The surface that this minibinder covered on Exonuclease V from Salmoninae combined an exposed strand edge with neighboring helices rich in aromatic and aliphatic side chains. All structures and outcomes here were computed rather than measured, with each effect judged by comparing predicted interfaces.

Target sequence, possibly a single domain: MQNTEVTTGASIHLARELEVKPNVVTVAAVTREDREALKLINMLQMVPALETGQLVREFPVFGVLEGMFFMGVVDELYRSDSGELVLSELKTRSHNSLPRPAQTKGHALQVGMYKLLFDSMVKGSVKRDHLLHNLQLDPNRVLGSDLQTHTQSLGLQAVTFRELLDHLLVVLTCSNLHAIDKLRLEYSHQSSGKLIGTREVAFEEAQLRTNIRGYLAYWRGERVPQGVEVEEAWKCRMCPYEETCDWRRDRSQRLMMVNKRAKLECPKSDDPEPNGSNLNGSNLGVEYR

Starting binder: GRFYFYVSKSELEVIREQQEIARRFGIDVLALRILADPRSEFARIEINFDGSPFGSDGDLFTF

A model of the two together, with the target as the first chain:
Amino acid sequence: MQNTEVTTGASIHLARELEVKPNVVTVAAVTREDREALKLINMLQMVPALETGQLVREFPVFGVLEGMFFMGVVDELYRSDSGELVLSELKTRSHNSLPRPAQTKGHALQVGMYKLLFDSMVKGSVKRDHLLHNLQLDPNRVLGSDLQTHTQSLGLQAVTFRELLDHLLVVLTCSNLHAIDKLRLEYSHQSSGKLIGTREVAFEEAQLRTNIRGYLAYWRGERVPQGVEVEEAWKCRMCPYEETCDWRRDRSQRLMMVNKRAKLECPKSDDPEPNGSNLNGSNLGVEYR
Amino acid sequence: GRFYFYVSKSELEVIREQQEIARRFGIDVLALRILADPRSEFARIEINFDGSPFGSDGDLFTF
Repeated sequence: MQNTEVTTGASIHLARELEVKPNVVTVAAVTREDREALKLINMLQMVPALETGQLVREFPVFGVLEGMFFMGVVDELYRSDSGELVLSELKTRSHNSLPRPAQTKGHALQVGMYKLLFDSMVKGSVKRDHLLHNLQLDPNRVLGSDLQTHTQSLGLQAVTFRELLDHLLVVLTCSNLHAIDKLRLEYSHQSSGKLIGTREVAFEEAQLRTNIRGYLAYWRGERVPQGVEVEEAWKCRMCPYEETCDWRRDRSQRLMMVNKRAKLECPKSDDPEPNGSNLNGSNLGVEYR
Repeated sequence: GRFYFYVSKSELEVIREQQEIARRFGIDVLALRILADPRSEFARIEINFDGSPFGSDGDLFTF
């Protein structure tokens, strides 16, 4: 059993977060509630900072998207000179060049999902039970004494995790923060630290939610692969077990049946794949050549 | 920035199968990192938005 790693890891994590402060801190055993409480306390300081026009970094976001609870950490939030609320994601690259379009599609999905989460938090769509249930937190857990001292220094009388969480949720909905106005990707060259370039990302909510549903369906085994995914399956022709690979054949047949029914949710591809026929034997080339 | 979600242990088995399919056949879906704690009823799944988990230069063509 690896009980030493679990206990030591939790204690080291809290100690590192407290060590940023100049004071000597006595570290006790850390509960899951105390770890999450530290995040909530940091947000309570970031919200007013952002309201007054300061740049905040490492802003936690969370909520339910398409029936799944997500969590994330936004690299940067700030207001533009015109007062727009800007979400910026920093990406570093080993090459001093902008990424290829395929890589930017994933980055655009990431910042779009951050916006969905942030917007739900400031609208009041995120509820206490979303966090408590999905993280298995005890709302009645008494916060560690160091955390209570810190909340008291902020003017809070929060003793339990629920009290802190409820206060944060009220602060988010009662703030002057609104939905994110702009989404940015900032690309920097890793070795030089110099800016390669920035890209502004359009927010297309309906398409974004369709994409999220598609990824969730795939990971749950409910969606067939589409387009390039089916084309790459022909590479199994070089596998010495291709003719006896019942698993792949059964999957292809099932995927073709599911994809026919799911077409109403996704745009149809008009262009066949340029590299020729699919030799999987299931007529996959009808849709994804 | 980090991005993740939680699934039950039963859902985790399906995700592992789908991730192995994507790895084996080079299917271009978002890469996942599974963080399982044996003492928890849920597993944490981190999403990598930076590219395919099995790019063409890293494809395995022999088994």

The binder's first strand paired with target Met71 and Val73, its helix lay against target Tyr218 and Trp219, and a loop placed its Phe49 beside target Leu109 and Met113. Each round edited the best design so far, called the baseline.

In round 1, Gly26→Arg/Leu30→Val moved predicted binding sharply downward. Arg26 gave the binder's loop a contact with target Trp247. However, Leu30 had touched target Leu109, Tyr215 and Trp219, and the shorter valine reached only Tyr215. Lost hydrophobic cover was a plausible cause, as was the loss of a flexible glycine.

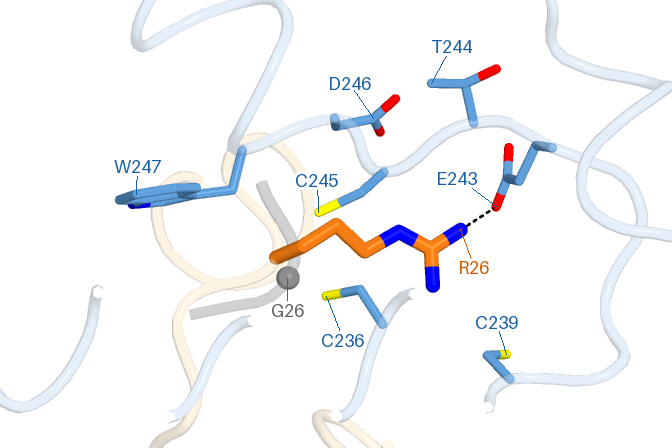
Gly26→Arg near target Trp247, with the old binder laid onto the new pose, the old side chain gray, the new one orange and target residues blue. Each close-up shows one of several predicted models, with close polar atoms joined by dashes; the text follows the consensus of the predictions, so the two can differ.

With Tyr6→Lys/Phe42→Asn in round 2, the modelled binder appeared to bind far less tightly. Both sites lay in strands. Lys6 kept tyrosine's contacts with target Met71 and Leu135, while Asn42 only grazed target Gln136, where phenylalanine had rested. Either swap of a ring for a polar group could have weakened the packing.

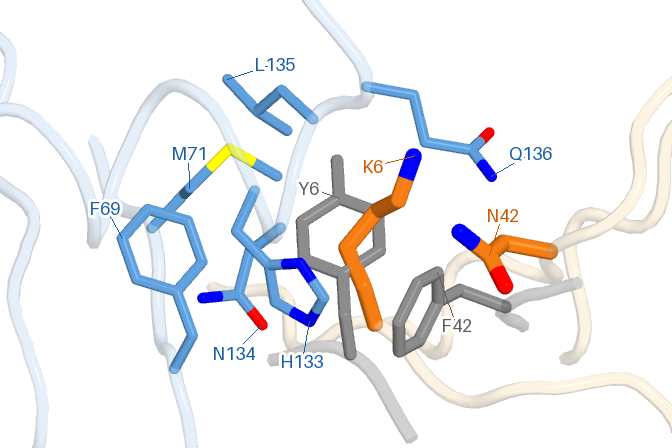
Tyr6→Lys/Phe42→Asn with target Met71, Leu135 and Gln136.

Round 3 tried Gln18→Leu/Gly26→His, and computed affinity decreased. In the binder's helix, Leu18 stayed against target Tyr218 and Trp219 but lost glutamine's hydrogen bond to the Tyr218 backbone and its contact with target Gly221. His26 found no steady partner, though replacing glycine might have strained the loop.

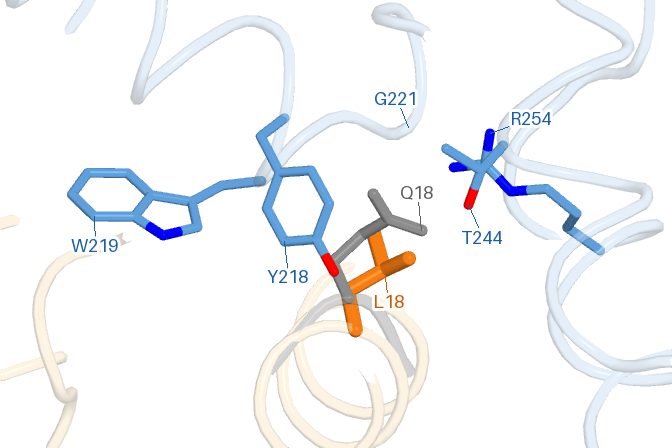
Gln18→Leu with target Tyr218, Trp219 and Gly221, the old binder overlaid on the new pose.

In round 4, the binder bearing Ile27→Leu/Phe61→Trp was predicted to perform like the baseline. Leu27 kept the loop's contact with target Pro225 and added Tyr218, while Trp61 stayed uninvolved. Elsewhere, binder Tyr6 slipped off target Met71, so gains and losses may have cancelled.

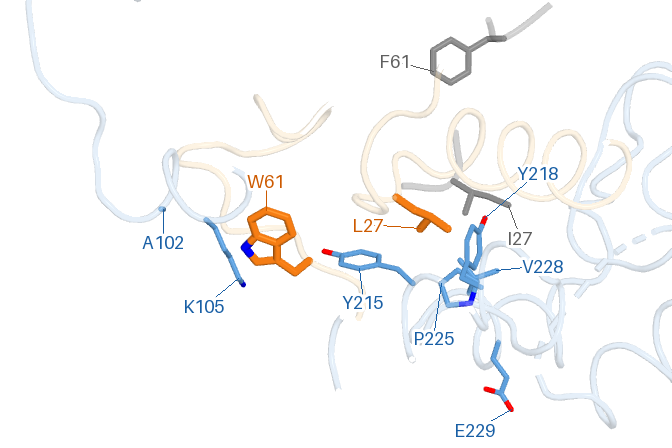
Ile27→Leu/Phe61→Trp with target Lys105, Tyr218 and Pro225.

Per the model, Arg39→Lys in round 5 moved binding neither up nor down. This loop edit preserved the positive charge, and neither side chain touched the target consistently, which probably explained the tolerance.

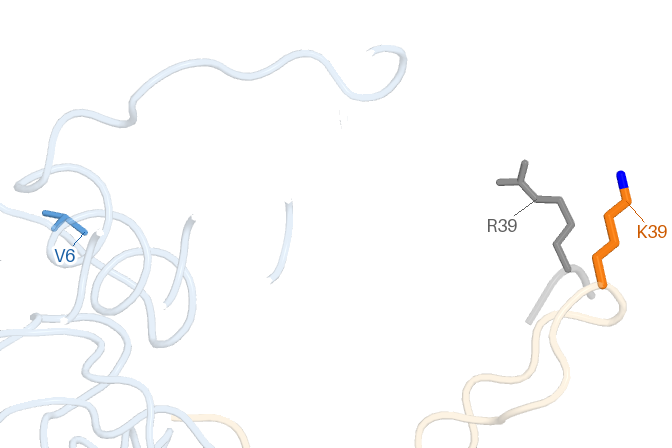
Arg39→Lys with target Val6.

With Phe49→Leu/Ser56→Tyr in round 6, the binder was expected to bind much less tightly. Phe49 had spanned target Gly106, Leu109, Gln110 and Met113, whereas leucine retained just Leu109 and Gln110. Loop position 56 had no stable partner before or after. Binder Arg2 also lost its backbone pairing with target Val73, suggesting that the disturbance spread to the first strand.

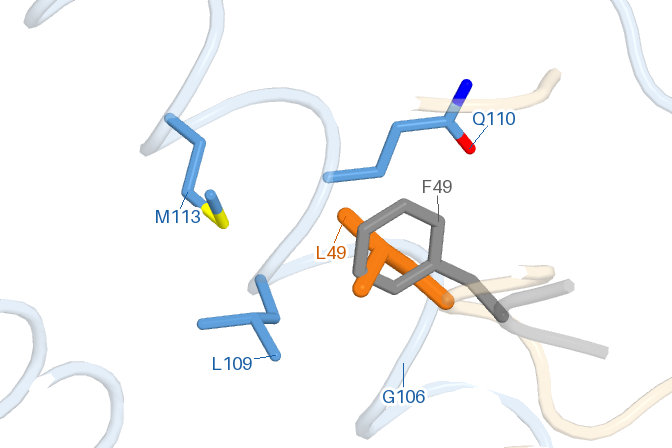
Phe49→Leu with target Gly106, Leu109, Gln110 and Met113.

Round 7 introduced Gln18→Glu/Phe49→Tyr, and predicted affinity fell steeply. The edits put a charge and a hydroxyl at sites that had faced largely hydrophobic surface. The binder could not be placed reliably, however, so no new contacts could explain the result.

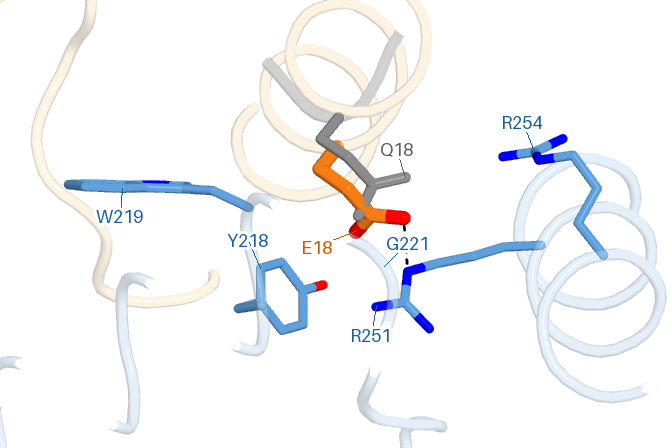
Gln18→Glu with target Tyr218, Trp219 and Gly221.

In round 8, the binder bearing Phe49→Tyr alone underperformed the baseline in the prediction. Of phenylalanine's partners, tyrosine kept only target Gln110. The hydroxyl probably fitted poorly near target Leu109 and Met113, since burying a polar group without a hydrogen bond is costly. The steeper fall in round 7 implied that Glu18 had added a penalty there.

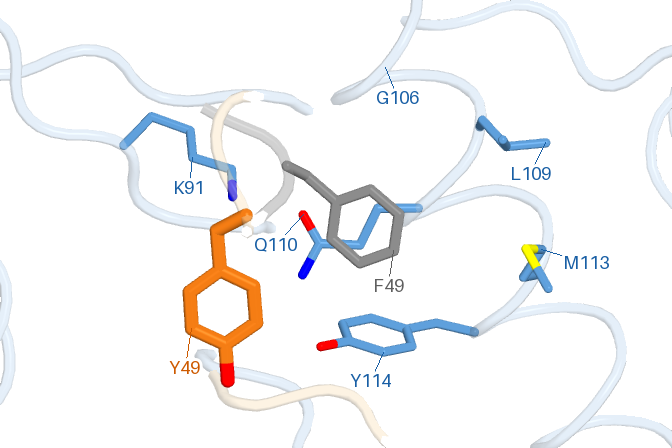
Phe49→Tyr with target Leu109, Gln110 and Met113.

After Val14→Asn/Leu30→Ile in round 9, modelled binding moved downward. Asn14, in the helix, still leaned on target Arg220, but Ile30 left target Leu109 and Tyr215 and merely brushed Trp219. As in round 1, a β-branched residue seemed to fit position 30 poorly, although neither round tested it alone.

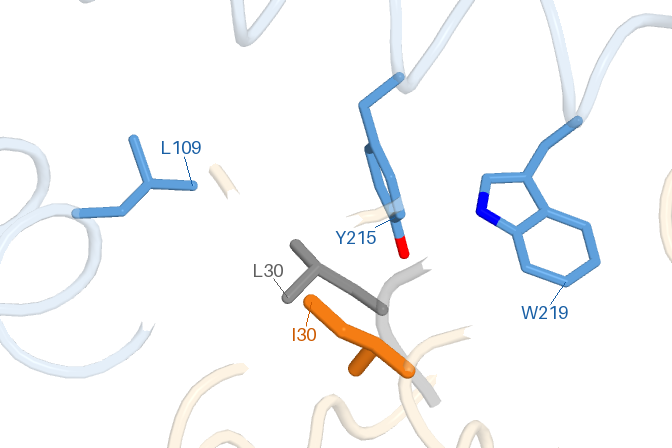
Leu30→Ile with target Leu109, Tyr215 and Trp219.

With Gln18→Ala/Ile27→Leu in round 10, the binder was predicted to bind more tightly and became the baseline. Ala18 gave up glutamine's side-chain hydrogen bond, yet kept its backbone bond to target Tyr218 and nestled against Tyr218, Trp219 and Trp234. Leu27 again reached target Tyr218, and in the shifted pose binder Glu11 formed a salt bridge with target Arg220. Small, helix-favoring alanine may have let the helix settle better, but neither edit was isolated.

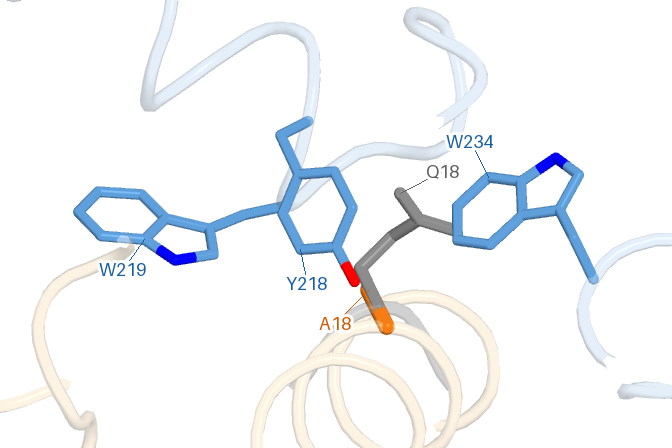
Gln18→Ala with target Tyr218, Trp219 and Trp234, the old binder overlaid on the new pose.

Round 11 tested Tyr4→Phe, and computed affinity increased, so the edit was carried forward. Both residues made the same backbone pairing with target Met71, leaving the gain unexplained locally. Removing the hydroxyl may have acted through the overall pose, as binder Leu30 regained contact with target Tyr215 and Trp219.

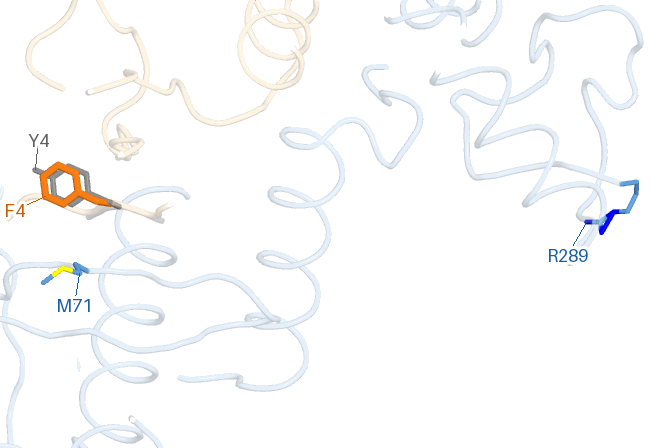
Tyr4→Phe with target Met71 and Arg289.

In round 12, the binder bearing Phe25→Tyr matched the baseline in predicted binding and was set aside. By then Phe25, in the helix, had no lasting target contact. Tyrosine reached target Val230, but that peripheral touch apparently added little.

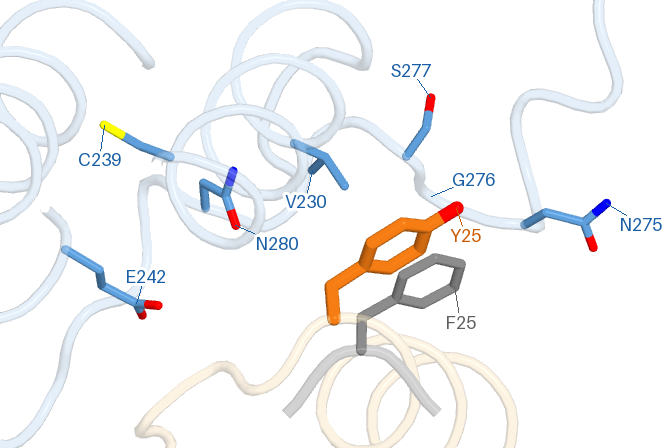
Phe25→Tyr with target Val230, Cys239 and Glu242.

Per the model, Phe3→Met/Leu30→Pro in round 13 moved binding upward, and both edits joined the baseline. Met3 occupied the same site as phenylalanine, among target Phe70, Met113, Tyr114 and Leu117. Pro30 held on to target Tyr215 and Trp219, and binder Ile47 gained target Phe70. Flexible methionine may have fitted more comfortably, or proline may have stiffened the loop, but their unchanged partners could not settle which.

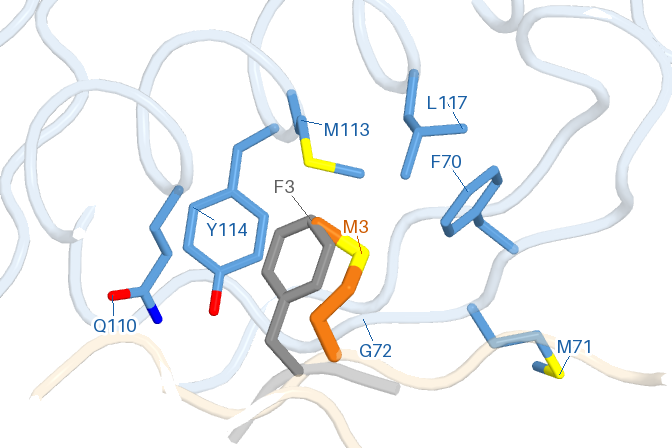
Phe3→Met with target Phe70, Met113, Tyr114 and Leu117.

With Leu27→Phe/Phe42→Trp in round 14, the modelled binder appeared to bind less tightly. Phe27 met target Tyr218 and Pro225 as leucine had, while Trp42 kept target His133 and Gln136 but lost Asn134. Binder Gly1 also lost its hydrogen bond to target Tyr114. The added bulk brought no new partners and perhaps crowded the fit.

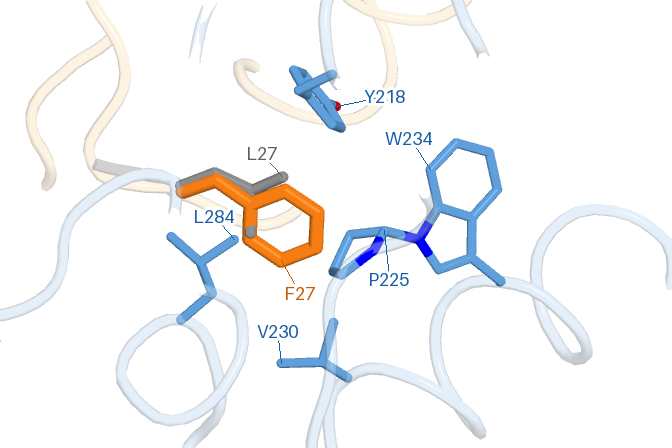
Leu27→Phe with target Tyr218 and Pro225, the old binder overlaid on the new pose.

Round 15 brought Ala22→Ser/Asn48→Gly, and expected affinity stayed about level, leaving the baseline unchanged. In the helix, Ser22 exchanged alanine's packing against target Tyr218 for an added hydrogen bond to it, seemingly an even trade. Strand position 48 remained outside the interface.

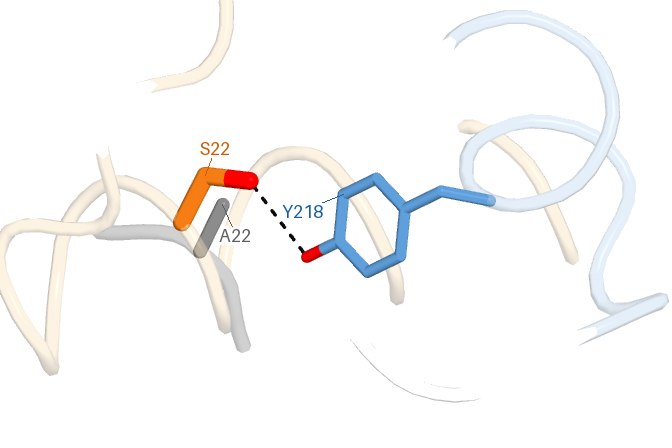
Ala22→Ser with target Tyr218.

In round 16, the binder bearing Phe25→Tyr/Gly58→Asp was predicted to perform like the baseline, and neither edit was kept. Neither original residue had engaged the target steadily, and little changed: Tyr25 only skimmed target Ser252, and Asp58, in a loop, found no partner.

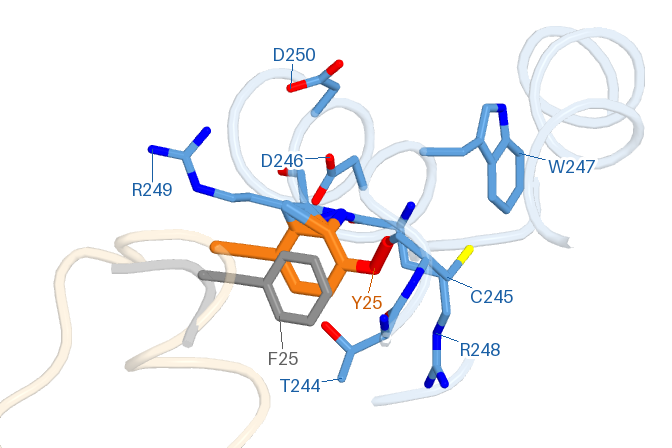
Phe25→Tyr with target Asp246, Trp247 and Arg248.

The best design came from round 13 and carried Phe3→Met/Tyr4→Phe/Gln18→Ala/Ile27→Leu/Leu30→Pro. Its predicted binding was far better than that of the start, and its interface was modelled with confidence.

Final binder: GRMFFYVSKSELEVIREAQEIARRFGLDVPALRILADPRSEFARIEINFDGSPFGSDGDLFTF

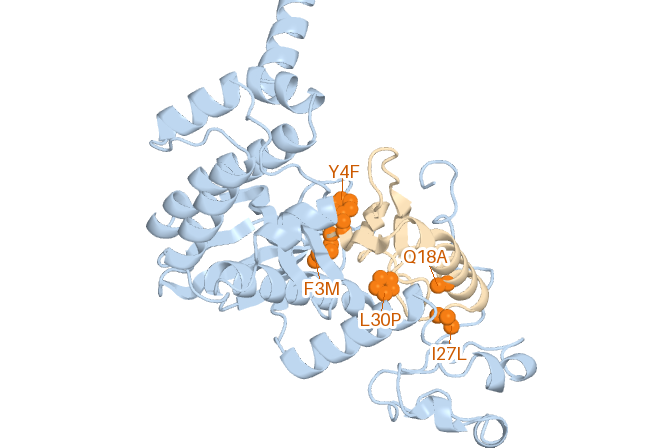
The final complex, with the target pale blue, the binder pale orange and side chains that differ from the start as orange spheres.

Overall, the predictions favored a binder strand paired through its backbone with target Phe69, Met71 and Val73, with Gly1 hydrogen bonded at its tip and Met3, Phe4, Phe5 and Tyr6 along it. Around target Tyr215, Tyr218 and Trp219, they favored compact nonpolar binder residues: alanine at 18 together with leucine at 27, and proline at 30, which arrived with Met3. Binder position 49 did best with phenylalanine, as did position 42 on weaker evidence. Binder Glu11, Asp28 and Asp50 supplied salt bridges to target Arg220, Lys105 and Lys91, respectively, though no edit tested them.

The clearest thing to avoid was a hydroxyl on the binder's ring at 49. Paired edits also cast doubt on leucine at 49, β-branching at 30, glutamate or leucine at 18, lysine at 6, extra bulk at 27 or 42, and replacing Gly26. Edits at the fringe, such as binder positions 25 and 39, offered no predicted gain.